Recognition of an ESAT-6-like protein by a helical minibinder

A tyrosine stood out among the leucines and valines on one helical face of the target, an ESAT-6-like protein from Eubacteriales, offering both a ring to pack against and a hydroxyl for hydrogen bonding. A 91-residue minibinder was varied against this face. All structures and binding effects described here were computed, not measured.

Target sequence: MSDFTVSINDLKTKVDSLRQLNAQFKSQINELEGTEANLNGMWEGQARESFHNAFASDKVQMDNFYNAVEVYAQRLEAIAARYAQAEATNVEIANERTYK

Starting binder sequence: ERERRRRSRSRSADRRQRRRAADRLLKLLATLLELSENAQIIMRVMSELLSIVENASGGDLDEEIRKIKKYKAEIHAIMERFERIFRRISD

Modelled complex:
Amino acid sequence: MSDFTVSINDLKTKVDSLRQLNAQFKSQINELEGTEANLNGMWEGQARESFHNAFASDKVQMDNFYNAVEVYAQRLEAIAARYAQAEATNVEIANERTYK
Amino acid sequence: ERERRRRSRSRSADRRQRRRAADRLLKLLATLLELSENAQIIMRVMSELLSIVENASGGDLDEEIRKIKKYKAEIHAIMERFERIFRRISD
Repeated sequence: MSDFTVSINDLKTKVDSLRQLNAQFKSQINELEGTEANLNGMWEGQARESFHNAFASDKVQMDNFYNAVEVYAQRLEAIAARYAQAEATNVEIANERTYK
Repeated sequence: ERERRRRSRSRSADRRQRRRAADRLLKLLATLLELSENAQIIMRVMSELLSIVENASGGDLDEEIRKIKKYKAEIHAIMERFERIFRRISD
């Protein structure tokens, strides 16, 4: 019981850390986009267009990564909530038997 | 003599323009490298979280854990896709 509870609290703390790392990743995507926009304005011709198209594709994948990591964190939070709910139910059942 | 000076000034301006573009490209590549490193850290933290859930579970959540493992593999594949694009940009 206490080992299980400690693992759940540790899970919640690490999920928060994951979401903070993901927020930093998103901020870096925004910085990268700004840098590419500046570079795109400095180039000319087909090389500019080819580079920009490749970057746009890369940004889509970076955004997909960010969004998918958020969903991953949400799914882990749901697991933690299920463990906490199951634990509360077990305590309630035990209390009902004792507490008349 | 005047034509040589004008060509020299034009070449100097062209060199400064190319240097500024090169500096921006280097900044872009440095930021991409940091993103790749951070993505790898994120994947490690996700793996640690999965291990915590696996060790805490007595089997009650095997189905949910299986789904999370599949989703983690999908996220890893996304990371590999943008890292391949990064290599193309670095060339």

The binder laid two helices along the site, both touching that tyrosine, Tyr72. Each mutant was made from the current lead, meaning the best design up to that point.

Compared with the starting design, the binder carrying Ile52Met showed a gain in predicted affinity and became the current lead. Near the end of the first helix, isoleucine had touched target Lys14, whereas methionine reached target Asp10 and Leu11. Its longer, unbranched chain probably fitted this edge better, although contacts also shifted elsewhere.

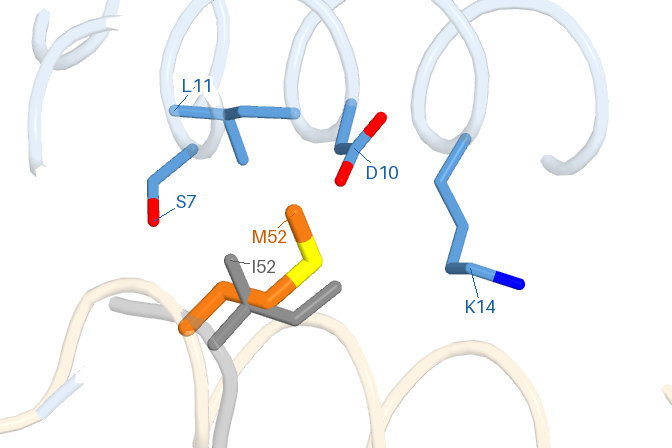
Ile52Met, with the old side chain in gray, the new one in orange, and target Asp10, Leu11 and Lys14 in blue. Here and below, any dashes link polar atoms that lie close in one sampled model; the description keeps to bonds found in a majority of the models.

The binder was modified through Leu28Ile, Leu49Ala and Phe82Tyr, and its predicted affinity rose. In the first helix, Ile28 kept the contacts with target Leu32, Thr35 and Glu36, while Ala49 gave up target Val15 and Leu18 and only grazed the surface. In the second, Tyr82 still lay against target Phe51 and added a hydrogen bond to target Asp58. That bond was a plausible benefit, but no mutation was tested alone. All three were carried forward.

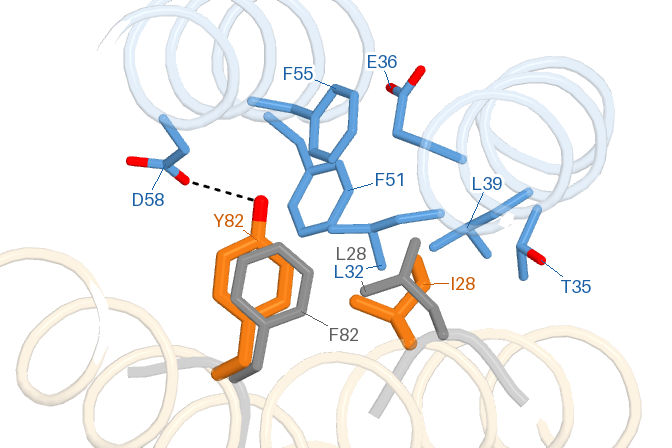
Leu28Ile and Phe82Tyr, with target Leu32, Thr35, Glu36, Phe51 and Asp58.

Against the target, the Val45Ile form was predicted to perform on a par with the current lead and was not kept. This first-helix residue retained target Leu18 but exchanged target Leu21 for Lys14, apparently an even trade.

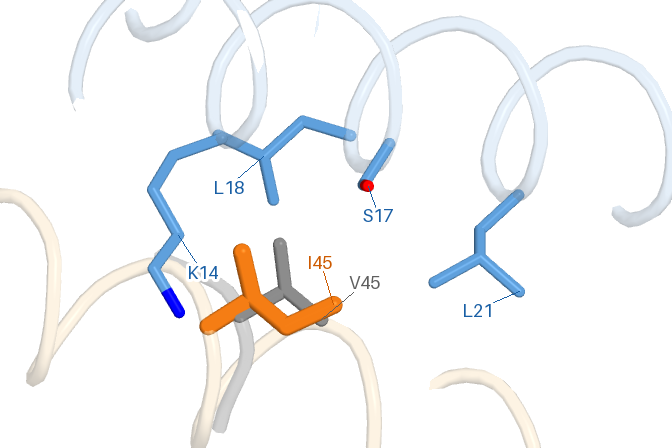
Val45Ile beside target Lys14, Leu18 and Leu21.

When Leu25Tyr was made, modelled recognition of the target continued essentially unaltered. Both side chains rested on target Phe51 from the first helix, and the hydroxyl found no hydrogen-bond partner. Leucine stayed.

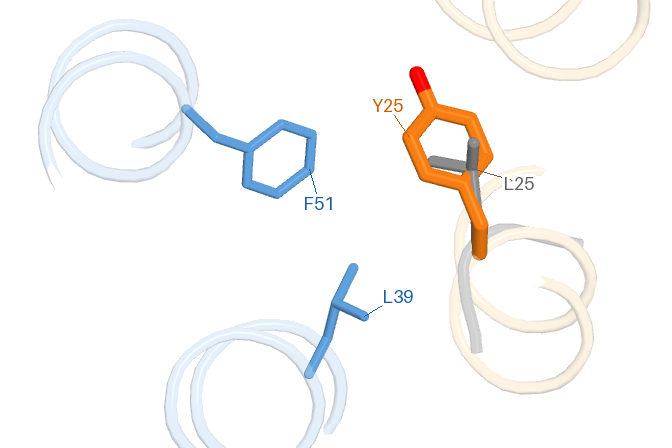
Leu25Tyr near target Leu39 and Phe51.

Glu64Leu was worth a look, because it improved predicted binding. In the current lead, whose second helix sat differently from the starting model, the glutamate had touched target Val71 and formed a salt bridge with target Arg75. Leucine gave up the bridge and lay against target Val71 and Tyr72. Covering these nonpolar surfaces was probably worth more than an ion pair competing with water. This mutant became the current lead.

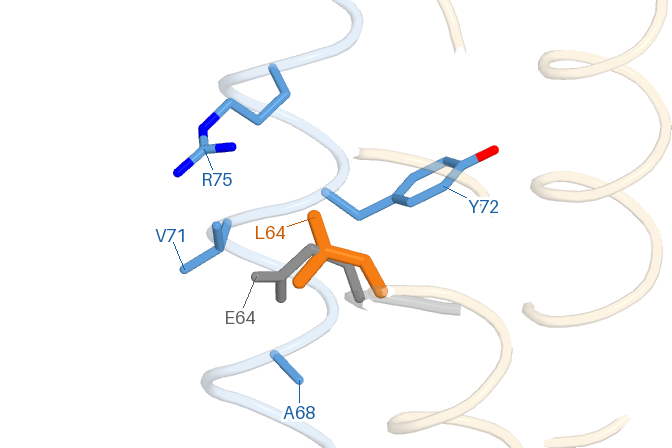
Glu64Leu with target Val71, Tyr72 and Arg75.

In comparison to the current lead, the binder carrying Ala39Val, Met46His and Lys72Pro showed a loss of predicted affinity and was discarded. Val39 added target Phe25 to its contact with Phe65. His46 hydrogen-bonded to target Tyr72 but lost target Leu18, and Pro72 lost lysine's contact with target Phe65. A polar ring in a nonpolar patch or a proline disturbing the second helix could each have been responsible.

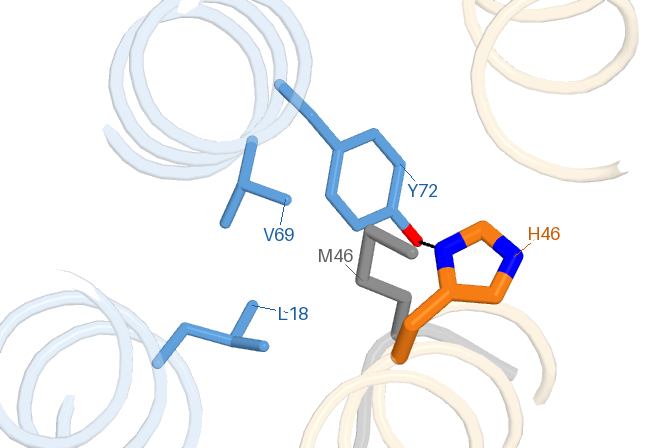
Met46His among target Leu18, Val69 and Tyr72.

The binder was altered through Leu35Ile, and its computed affinity held steady. From the middle of the first helix, isoleucine kept target Phe25 and Gln28 and added Ile29, Leu32 and Met62. The contacts did not explain why this wider reach brought no benefit, and leucine was retained.

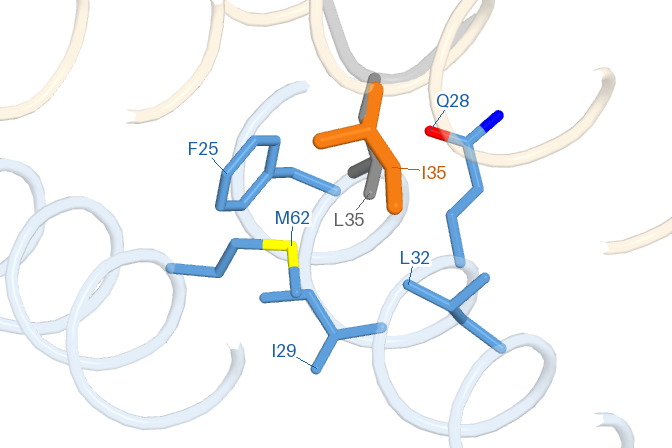
Leu35Ile facing target Phe25, Gln28, Ile29, Leu32 and Met62.

The Gly58Ala form performed about as well as the current lead in the predictions and was set aside. Alanine generally favors a helix more than glycine does, but neither residue made lasting contact with the target from this early part of the second helix.

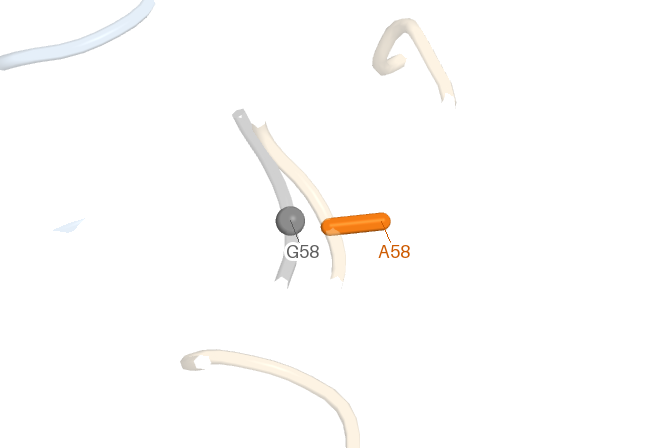
Gly58Ala, with no target residue near enough to be drawn.

With Ile65Tyr, Lys72Tyr and Ile78Leu in the second helix, predicted recognition remained much the same. Binder Tyr65 only brushed target Tyr72, where isoleucine had packed. The new tyrosine at binder position 72 still met target Phe65, and Leu78 still met target Asp58. The added rings found no new partners, and none of the mutations was kept.

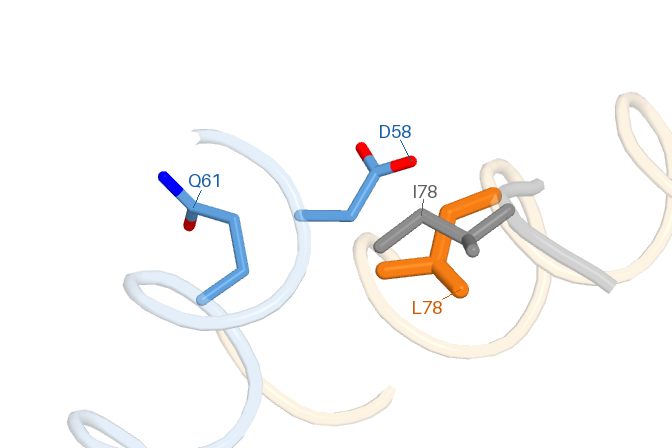
Ile78Leu beside target Asp58 and Gln61.

Thr31Ile did not appreciably move predicted binding. This first-helix position kept target Gln28 and Leu32 and added target Glu31, a charged neighbor that presumably offered little reward for a more hydrophobic side chain. Threonine remained.

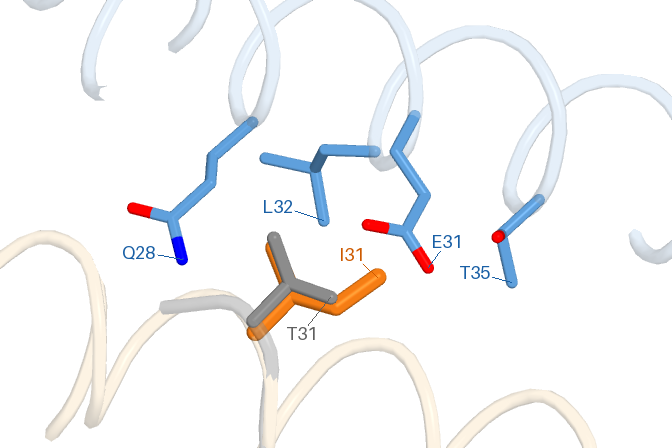
Thr31Ile with target Gln28, Glu31 and Leu32.

Relative to the current lead, the binder carrying Met46Trp showed a large loss of predicted affinity and was rejected. From the first helix, methionine had spanned target Leu18 and Tyr72, with a backbone hydrogen bond to the latter. Tryptophan kept that bond and added another to the same tyrosine, yet lost Leu18, as histidine had. A rigid ring seemed unable to fit where the flexible chain had lain.

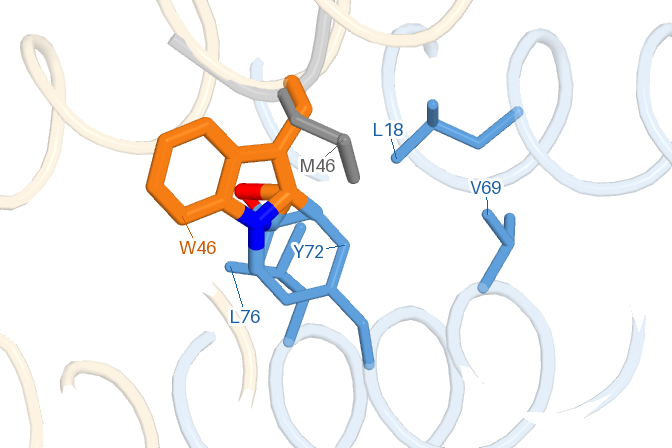
Met46Trp among target Leu18, Val69, Tyr72 and Leu76.

The binder was trimmed through Lys72Ala, and its expected affinity held steady, leaving the current lead in place. Alanine still touched target Phe65, suggesting that lysine's charge and length contributed little. Any harm from the earlier proline had more likely come through the backbone.

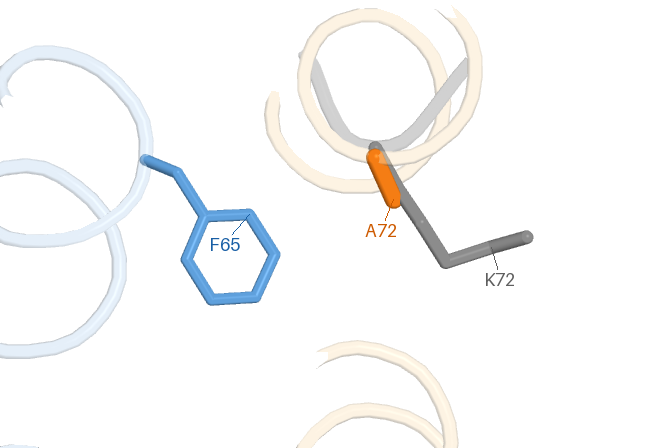
Lys72Ala next to target Phe65.

Against the target, the Glu54Leu form was computed to be level with the current lead and was not adopted. This loop residue kept its backbone hydrogen bond to target Tyr83, which needed no particular side chain. Leucine's added packing on that tyrosine brought no evident gain.

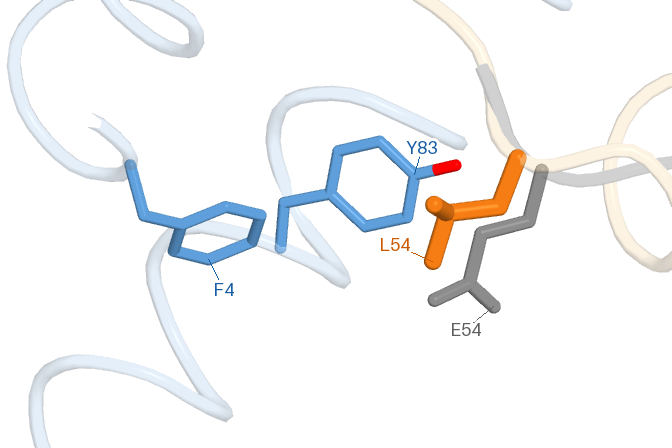
Glu54Leu near target Phe4 and Tyr83.

Once Leu25Phe was made, modelled recognition continued much as before, so leucine stayed. Phenylalanine held target Phe51 but lost target Leu39. Together with the tyrosine mutant, this suggested that the position accepted a ring without profiting from it.

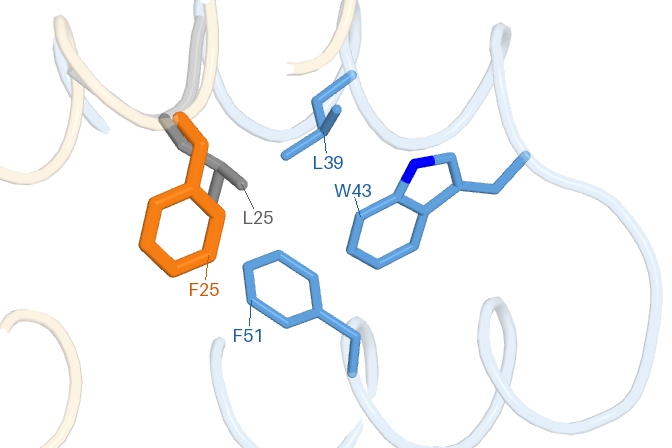
Leu25Phe with target Leu39, Trp43 and Phe51.

The combination of Ala49Tyr, Leu64Val and Tyr71Phe was worth a look, because it severely impaired predicted binding. Tyr49 hydrogen-bonded to the backbone of target Lys14, but its binder neighbors suffered: Val45 lost target Leu18, Glu48 its salt bridge to target Lys14, and Met52 its contact with target Asp10. Val64 exchanged target Val71 for Arg75, while Phe71 kept target Asn64, Phe65 and Ala68. Crowding at position 49 was a likely cause, though it was not isolated. The set was dropped.

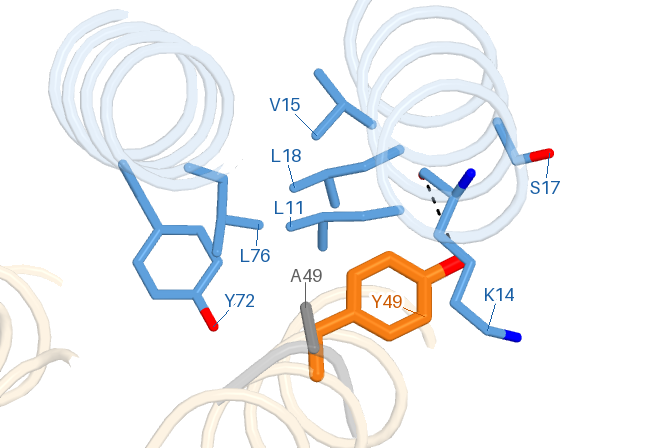
Ala49Tyr among target Leu11, Lys14, Val15, Leu18 and Leu76.

In comparison to the current lead, the binder carrying Met46Leu showed essentially no change in predicted affinity. Leucine preserved the packing on target Leu18 and Tyr72 and the backbone hydrogen bond, supporting the inference that an aliphatic chain reaching both residues suited this spot. Methionine was retained.

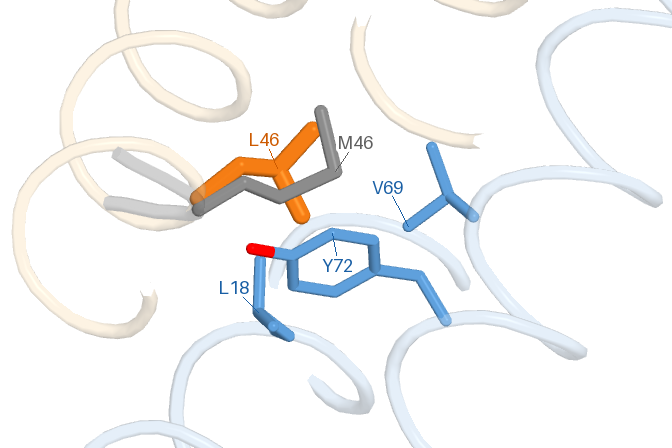
Met46Leu with target Leu18, Val69 and Tyr72.

The binder was modified through Ile41Leu, Asp60Tyr and Leu61Tyr, and its predicted affinity fell. Leu41 still touched target Leu21 from the first helix. In the second, Tyr60 replaced a salt bridge to target Arg75 with a hydrogen bond and packing, and Tyr61 traded target Leu76 for Arg75. Losing either the charge pair or the aliphatic contact might have explained the decline. None was carried forward.

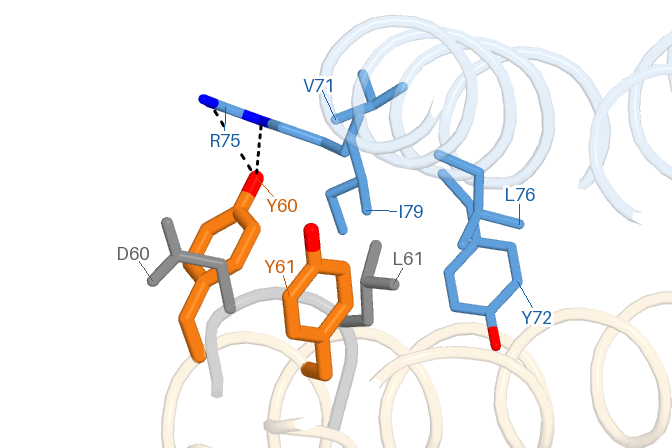
Asp60Tyr and Leu61Tyr beside target Tyr72, Arg75, Leu76 and Ile79.

Against the target, the Ile68Trp form was predicted to perform far worse than the current lead and was rejected. From the second helix, isoleucine had nestled among target Phe65, Ala68, Val69 and Tyr72. Tryptophan lost Ala68, and target Tyr72 lost both its hydrogen bond to the backbone of binder Met46 and its contact with binder Leu61. The bulky indole probably disturbed the seating of both helices.

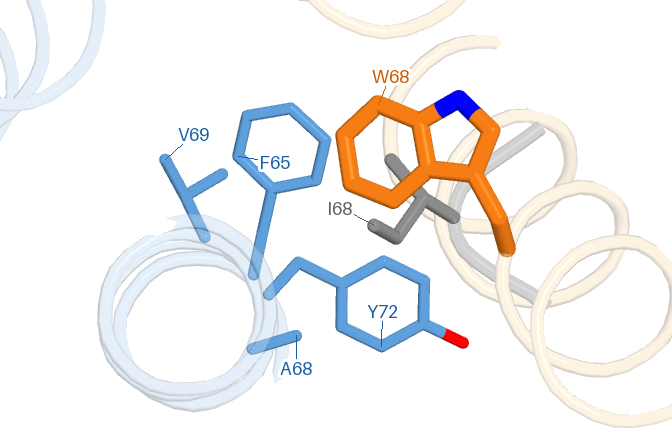
Ile68Trp among target Phe65, Ala68, Val69 and Tyr72.

The best design overall carried Leu28Ile, Leu49Ala, Ile52Met, Glu64Leu and Phe82Tyr. It was predicted to bind far better than the starting design, and its interface was modelled with confidence.

Final binder sequence: ERERRRRSRSRSADRRQRRRAADRLLKILATLLELSENAQIIMRVMSEALSMVENASGGDLDELIRKIKKYKAEIHAIMERYERIFRRISD

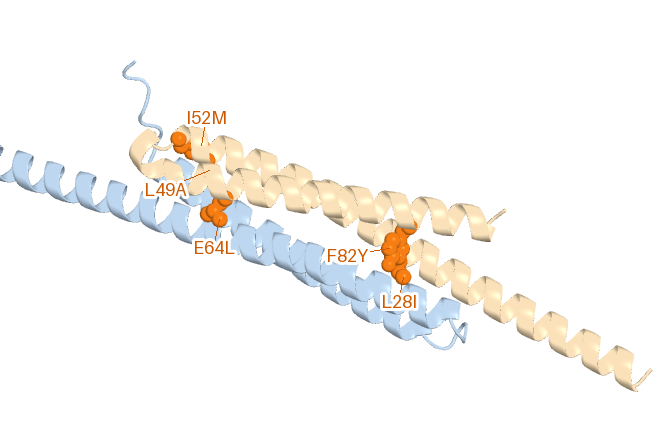
The whole final complex, with the target in pale blue, the binder in pale orange and the side chains that differ from the start as orange spheres.

The predictions favored medium-sized aliphatic side chains around target Tyr72: methionine or leucine at binder position 46, reaching target Leu18 as well, isoleucine at 68, and leucine at 64 in place of glutamate. Methionine was preferred to isoleucine at 52, beside target Asp10 and Leu11. Binder Ile28, a small Ala49 and a Tyr82 hydrogen-bonded to target Asp58 were favored as a group, and the best model also retained binder Leu61 and the salt bridge from binder Asp60 to target Arg75.

Binder positions 25, 31, 35, 45, 54, 58 and 72 tolerated the single mutations tried, without predicted gain. The clearest thing to avoid was tryptophan at 46 or 68. Histidine at 46, proline at 72 and tyrosine at 49, 60 or 61 were suspect only from combined mutants. Near the center of this site, the predictions favored a close nonpolar fit over larger side chains, even those that brought an extra hydrogen bond.